The starting design is a nanobody that lays its three binding loops, the CDRs, against a helix and the neighbouring strands of its target, a phosphoesterase from Bacillota. The structures and outcomes described here are all computed, with no affinity measurement behind them.

Target sequence: MKIGVISDTHGYIDGCLEKLKQIDNLNIIIHLGDYVKDAIKIENELGKKVIYVKGNCDFSENNVEEDKLIEIEGKKIFITHGHLYNVKSDMNRVFYRGKELDADMILFGHSHASMKIESENILILNPGSPTIPRGGSKKSIGIIEIVNGEIKSEIINID

Starting nanobody: QVQLQESGGGLVQAGGSLRLSCAASRSKFSKMFFNWYRQPPGMQRELVATIFPGDFTYYADSVKGRFTISRDRARNTVYLQMNSLKPEDTGVYYCNAFTYDLDTGTSSSYWGQGTQVTVSS

Here is the predicted structure of the unmutated complex.
Amino acid sequence: MKIGVISDTHGYIDGCLEKLKQIDNLNIIIHLGDYVKDAIKIENELGKKVIYVKGNCDFSENNVEEDKLIEIEGKKIFITHGHLYNVKSDMNRVFYRGKELDADMILFGHSHASMKIESENILILNPGSPTIPRGGSKKSIGIIEIVNGEIKSEIINID
Amino acid sequence: QVQLQESGGGLVQAGGSLRLSCAASRSKFSKMFFNWYRQPPGMQRELVATIFPGDFTYYADSVKGRFTISRDRARNTVYLQMNSLKPEDTGVYYCNAFTYDLDTGTSSSYWGQGTQVTVSS
Repeated sequence: MKIGVISDTHGYIDGCLEKLKQIDNLNIIIHLGDYVKDAIKIENELGKKVIYVKGNCDFSENNVEEDKLIEIEGKKIFITHGHLYNVKSDMNRVFYRGKELDADMILFGHSHASMKIESENILILNPGSPTIPRGGSKKSIGIIEIVNGEIKSEIINID
Repeated sequence: QVQLQESGGGLVQAGGSLRLSCAASRSKFSKMFFNWYRQPPGMQRELVATIFPGDFTYYADSVKGRFTISRDRARNTVYLQMNSLKPEDTGVYYCNAFTYDLDTGTSSSYWGQGTQVTVSS
């Protein structure tokens, strides 16, 4: 199972679409918000399922959840834009929310700064932004692969 | 209640090293989530490094590969080893402890007083 993780596209999807098309055996895409409209366009363009949550700039998306707990290949994945958890400052609250949900993975955005922590018990990943990165990050997306119950992850620069 | 006391700051030449210590009072040290923050002159406080309850770590990109966070449970102390220091690392460094009660959803955040680090060119 190979999962694309994107966030904070802010109306500009051409770069991440091009990179996503180059990824062999991509099964599903997760979009972490800002903007939900971009997630819908990506789904239409690629013909692949996109799971999405709304971000702080998606205020008109009244029928889209802010947080989701999903299960793929027996792994619990907590997905959130992260703005409700103050992720620009630290990971304290988002980490413990994932623990409350017994998550194997915590995926968040909002900061536009990519990061990855792989440990035996949890993956924590921010894909950054493919369009407007901040904090010295490059334009990026995330890739997660689940093979025989093992989780592998990668941050891919798209410049 | 947890009390935190930082030490080990000072003046150092660029390229030098410092080891910061954060001594915690007698409490639930091993279950705590610890952060180091810094406040550069005229700027907002920023996260530098994290040590999670499971002892895995996170580092800001600006310090990755140069700084190491660790803890000594016997001494109730968290350390920040800072190598290859740059003038940009100048600031007040704060130790922070965060606790969370999974049953009640209640959190508490504890801050030290800070220790000054000055890196001269």

Residues are numbered sequentially along each chain, without an antibody numbering scheme. The binder's CDR2 (Phe52, Pro53, Phe56 and Tyr58) covers a largely hydrophobic patch formed by the target's Met91, Phe95, Met115, Ile117, Ile122 and Ile124. From CDR1, Phe33 rests on the target's Asn92, Phe95 and Tyr96, and Asn35 hydrogen-bonds to Asn92. The framework meets the target's Asp90 through Tyr37 and Leu47, while CDR3 places Phe98, Tyr100 and Leu102 along the helix, from the target's Asn92 to its Glu100.

Each candidate carries one or more swaps in the binder and is compared with the parent, the best design so far.

What does F98Y do to complex formation with the target?

Prediction: Complex formation is favoured. The CDR3 ring lies against the target's Asn92 and Tyr96 both before and after the swap. Tyrosine keeps the aromatic surface and adds a hydroxyl, which may suit these partly polar neighbours, although no new contact accounts for the gain. This candidate becomes the parent.

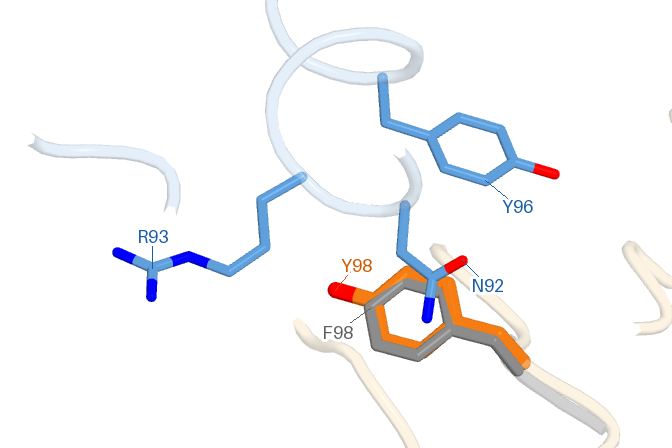
F98Y beside the target's Asn92, Arg93 and Tyr96, with the old side chain in gray, the new one in orange and target residues in blue. In every panel, a dashed line is a polar contact in that particular model; the text goes by what most predictions agree on, which may be fewer bonds.

Suppose someone claims that Y100A makes a better binder than the parent. Do you agree?

Prediction: Disagree; it binds far worse. The binder's Tyr100 presses against the target's Tyr96 and Glu100 and hydrogen-bonds to the latter. Alanine reaches only Tyr96, and a new contact between the binder's Phe33 and the target's Met91 does not compensate. A methyl group probably leaves too much of the helix uncovered. Tyr100 stays.

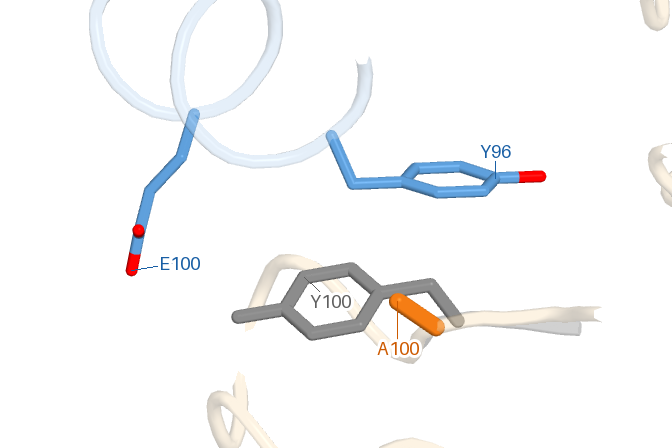
Y100A with the target's Tyr96 and Glu100.

Is binding increased, decreased or unchanged by N35Y/F52Y?

Prediction: Greatly decreased. In the parent, Asn35 hydrogen-bonds to the target's Asn92, and Phe52 nestles among the target's Met91, Phe95, Ile117 and Ile124. The candidate cannot be placed reliably on the target, so its contacts are unknown. A bulky ring at 35 could crowd the interface, and a hydroxyl at 52 could be costly to bury, but the two cannot be judged separately. Neither is kept.

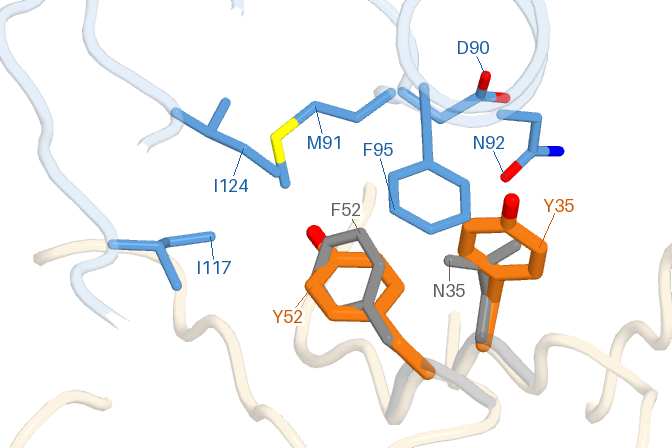
N35Y/F52Y laid onto the parent's pose, with the target's Asp90, Met91, Asn92, Phe95, Ile117 and Ile124.

Does F56I reduce the binder's affinity for the target?

Prediction: Yes, it reduces it sharply. Phe56 in CDR2 spans the target's Phe95, Ile117, Ser119 and Ile122, whereas isoleucine retains only Ser119. Both side chains are hydrophobic, so the likely difference is shape: a short, branched chain lacks the reach of a flat ring. The parent is retained.

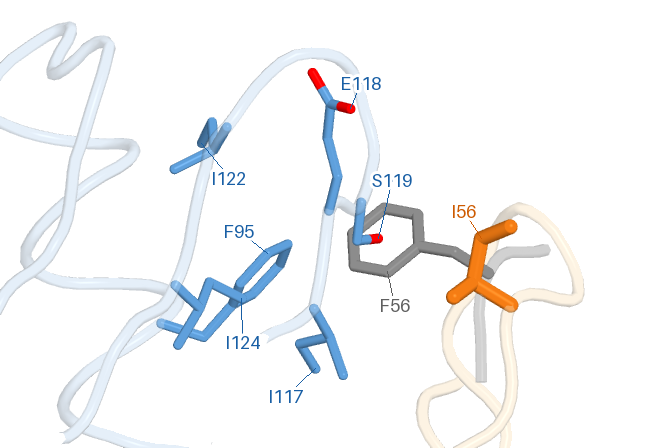
F56I with the target's Phe95, Ile117, Glu118, Ser119, Ile122 and Ile124.

Does G105N weaken the interaction between binder and target?

Prediction: Yes, it weakens it greatly. Whether glycine or asparagine, this CDR3 residue only grazes the target's Glu100, yet the binder's Leu102 loses a contact it makes in the parent with the target's Lys99. Glycine allows backbone shapes that other residues adopt less easily, so the swap may disturb the loop. Gly105 remains.

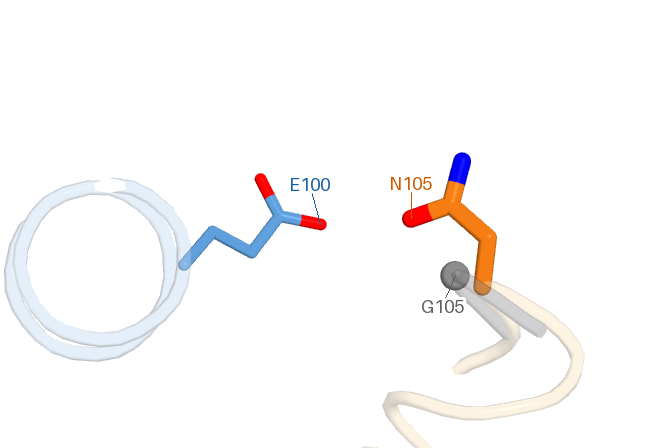
G105N near the target's Glu100.

How does complex formation respond to L102Y/G105N?

Prediction: It is strongly disfavoured. Leu102 lies against the target's Lys99 and Glu100, while tyrosine keeps only Glu100, and position 105 again just brushes that residue. The binder's Tyr100 also loses its packing and hydrogen bond with Glu100, which suggests a shifted loop. Since G105N is damaging alone, we can say only that Tyr102 does not rescue it. Both swaps are dropped.

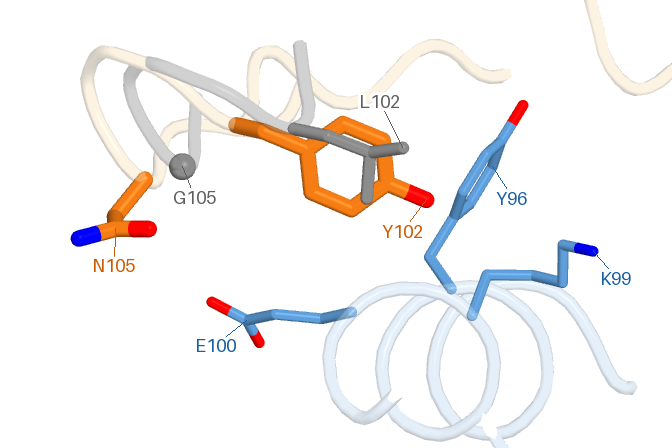
L102Y/G105N with the target's Tyr96, Lys99 and Glu100.

Would you agree that the K31D candidate binds better than the parent?

Prediction: Agree, it binds better. This CDR1 position has only a glancing contact with the target's Tyr96, before and after, so contacts do not explain the result. Reversing the charge might complement the lysine and arginine on the target helix from a distance, but that is conjecture. Asp31 joins Tyr98 in the new parent.

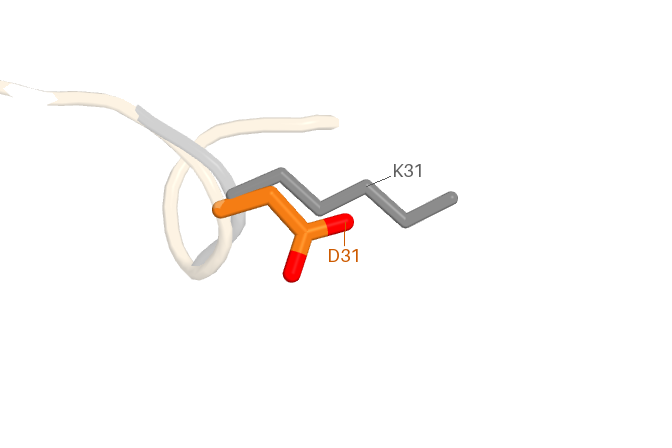
K31D, with no target residue near enough to be drawn.

Would you class binding with F33V/L102V as increased, decreased or unchanged?

Prediction: Roughly unchanged. Val33 keeps the target's Phe95 and Tyr96 but gives up Asn92, and Val102 loses its hold on the target's Lys99 and Glu100. The binder's Phe52 slips off the target's Ile124, while a backbone hydrogen bond appears between the binder's Asp31 and the target's Tyr96. Gains and losses may cancel, or these two positions may simply tolerate smaller hydrophobic residues. The parent stands.

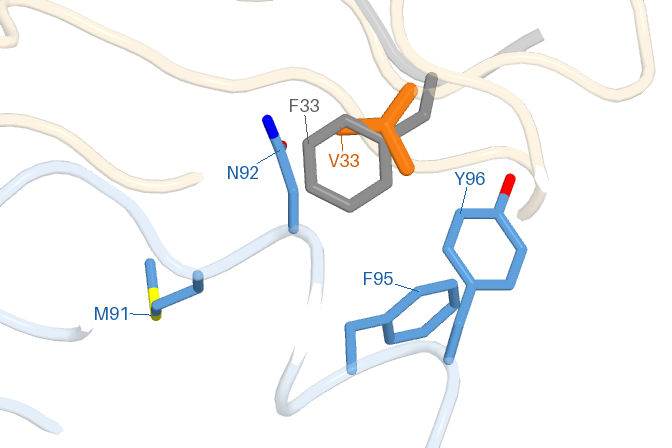
The F33V swap with the target's Met91, Asn92, Phe95 and Tyr96.

Does L102E lower affinity for the target?

Prediction: Yes, it lowers it a great deal. Leucine's contacts with the target's Lys99 and Glu100 vanish, and glutamate finds no lasting partner. Valine loses the same contacts in a candidate that holds level, so lost packing may not be the whole story. Repulsion from the target's nearby Glu100 and Asp102 is a plausible further cost. Leu102 is retained.

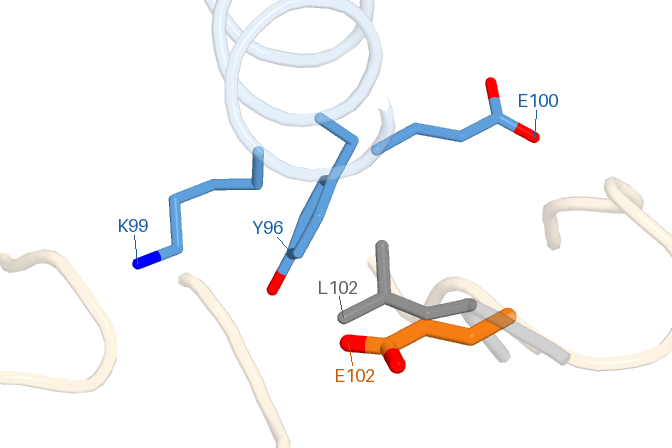
L102E with the target's Tyr96, Lys99 and Glu100.

Is the interaction weakened by F52R/Y58L?

Prediction: Yes, severely. The parent's Phe52 covers the target's Met91, Phe95, Ile117 and Ile124, and its Tyr58 covers Met91, Met115 and Ile117. No dependable binding position emerges for the candidate. Putting a charge into this oily patch and removing a neighbouring ring could each do harm, and the pair does not tell us which matters more. Neither swap goes forward.

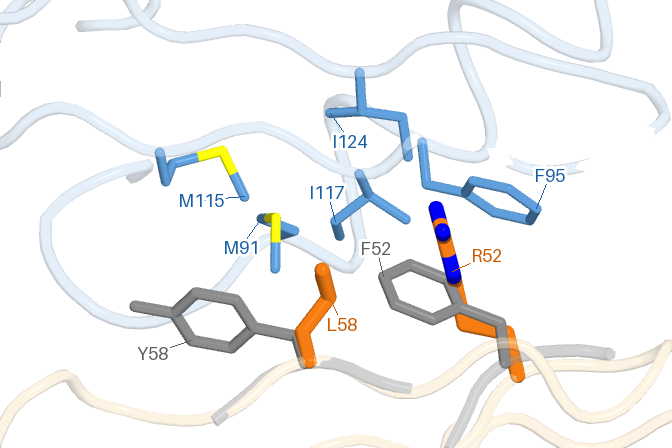
F52R/Y58L laid onto the parent's pose, with the target's Met91, Phe95, Met115, Ile117 and Ile124.

What effect do you expect from L102R on complex formation?

Prediction: Complex formation is disfavoured. Arginine trades leucine's packing on the target's Lys99 and Glu100 for a salt bridge with the target's Asp102. The setback is smaller than with glutamate, consistent with a locally acidic surface. Still, an exposed salt bridge competes with water and may not repay the cost of pinning down a long side chain. The parent keeps leucine.

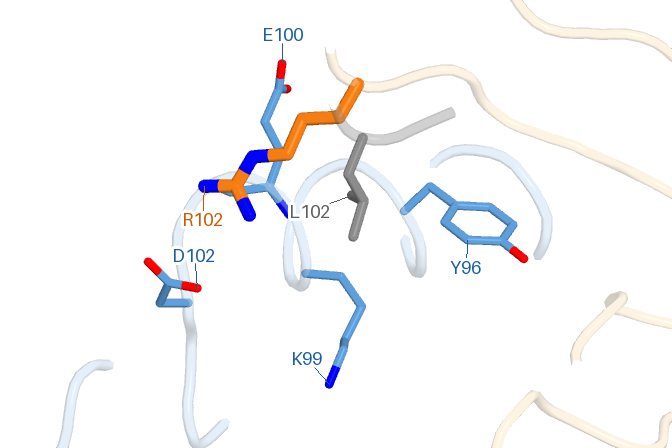
L102R with the target's Tyr96, Lys99, Glu100 and Asp102.

Take the claim that F33M/S108G binds better than the parent. Does it hold?

Prediction: It does; the candidate binds better. Met33 keeps the target's Asn92 and Tyr96 while letting go of Phe95. Position 108 in CDR3 has no persistent contact with the target as either serine or glycine. Flexible methionine may settle more comfortably, or glycine may ease the loop, but the contacts show no clear cause and neither swap can claim the credit alone. Both enter the new parent.

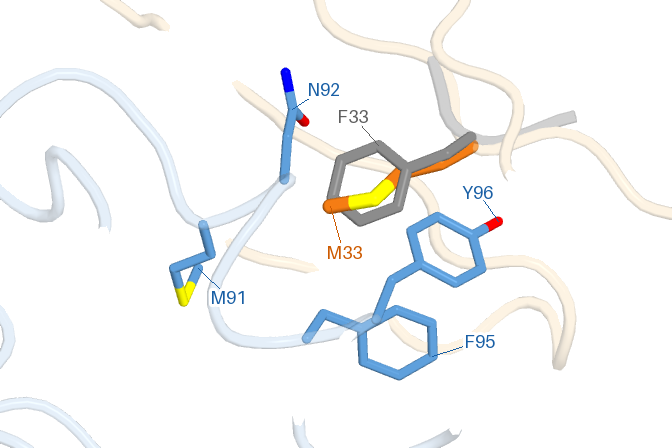
The F33M swap with the target's Met91, Asn92, Phe95 and Tyr96.

Does binding rise, fall or stay level with Y98Q?

Prediction: It falls steeply. Glutamine still touches the target's Asn92, but replaces the ring's packing on Tyr96 with a backbone hydrogen bond. The binder's Tyr37 gains a hydrogen bond to Asn92, and its Leu102 loses contact with the target's Glu100. The extra hydrogen bonds apparently cannot stand in for an aromatic face. Tyr98 stays.

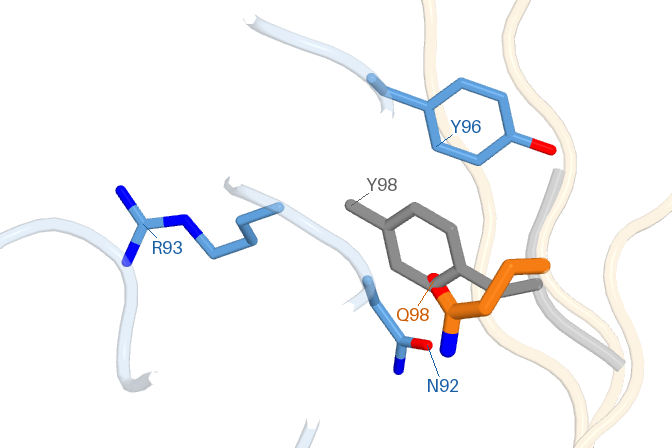
Y98Q with the target's Asn92, Arg93 and Tyr96.

Does Y100F cost the binder any affinity?

Prediction: No, it leaves it about as it is. Phenylalanine preserves the packing on the target's Tyr96 and Glu100 and loses only the hydrogen bond to Glu100. Set beside the heavy loss with alanine, this suggests that the ring does most of the work. With no gain, the parent keeps Tyr100.

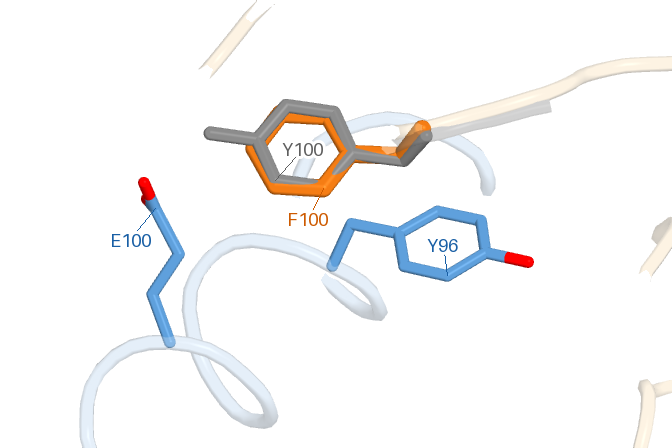
Y100F with the target's Tyr96 and Glu100.

Does Y98L loosen the interaction with the target?

Prediction: Yes, it weakens it greatly. Where tyrosine meets the target's Asn92 and Tyr96, leucine meets Asp90 and Asn92, and the binder's Leu102 comes away from the target's Lys99. Polar glutamine and hydrophobic leucine both give up packing on Tyr96, which points to a need for a ring here. The swap is discarded.

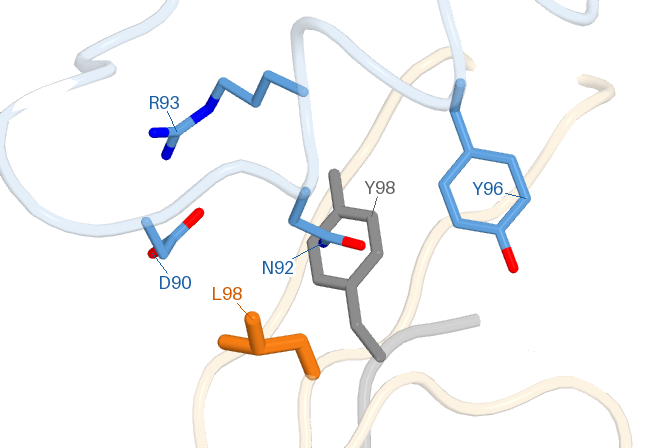
Y98L with the target's Asp90, Asn92, Arg93 and Tyr96.

The best design overall carries K31D/F33M/F98Y/S108G. It is predicted to bind far better than the start, and its interface is modelled with confidence.

Final nanobody: QVQLQESGGGLVQAGGSLRLSCAASRSKFSDMMFNWYRQPPGMQRELVATIFPGDFTYYADSVKGRFTISRDRARNTVYLQMNSLKPEDTGVYYCNAYTYDLDTGTSGSYWGQGTQVTVSS

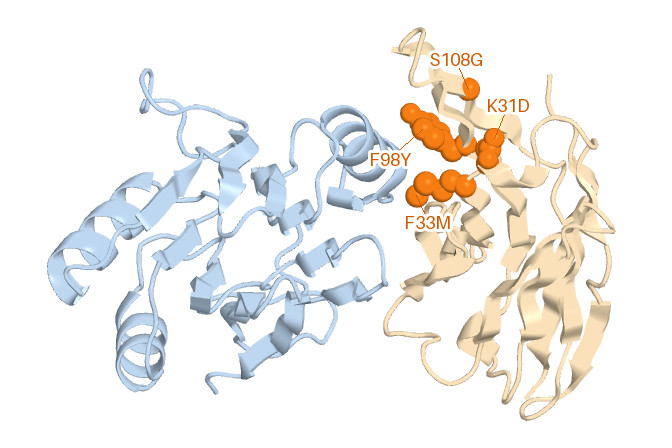
The final complex, with the target in pale blue, the binder in pale orange and the side chains that differ from the start as orange spheres.

So what does this target want from a binder? The predictions favour broad aromatic coverage in two places. On the hydrophobic patch around the target's Met91, Phe95 and Ile117, they support keeping the binder's Phe52, Phe56 and Tyr58, though only Phe56 is tested alone. Against the target's Tyr96, they favour rings at binder positions 98 and 100, with tyrosine preferred at 98 and either tyrosine or phenylalanine at 100. The binder's Asn35 and Tyr37 supply modelled hydrogen bonds to the target's Asn92 and Asp90, although their individual worth is untested.

Around that core, the predictions favour the binder's Asp31, Leu102 and Gly105, along with Met33 and Gly108 as a pair. They argue against replacing the rings at 56, 98 or 100 with smaller, nonaromatic side chains, against either charge at 102, and against asparagine at 105. A new hydrogen bond or salt bridge is not expected to pay here when it comes at the cost of well-fitted packing.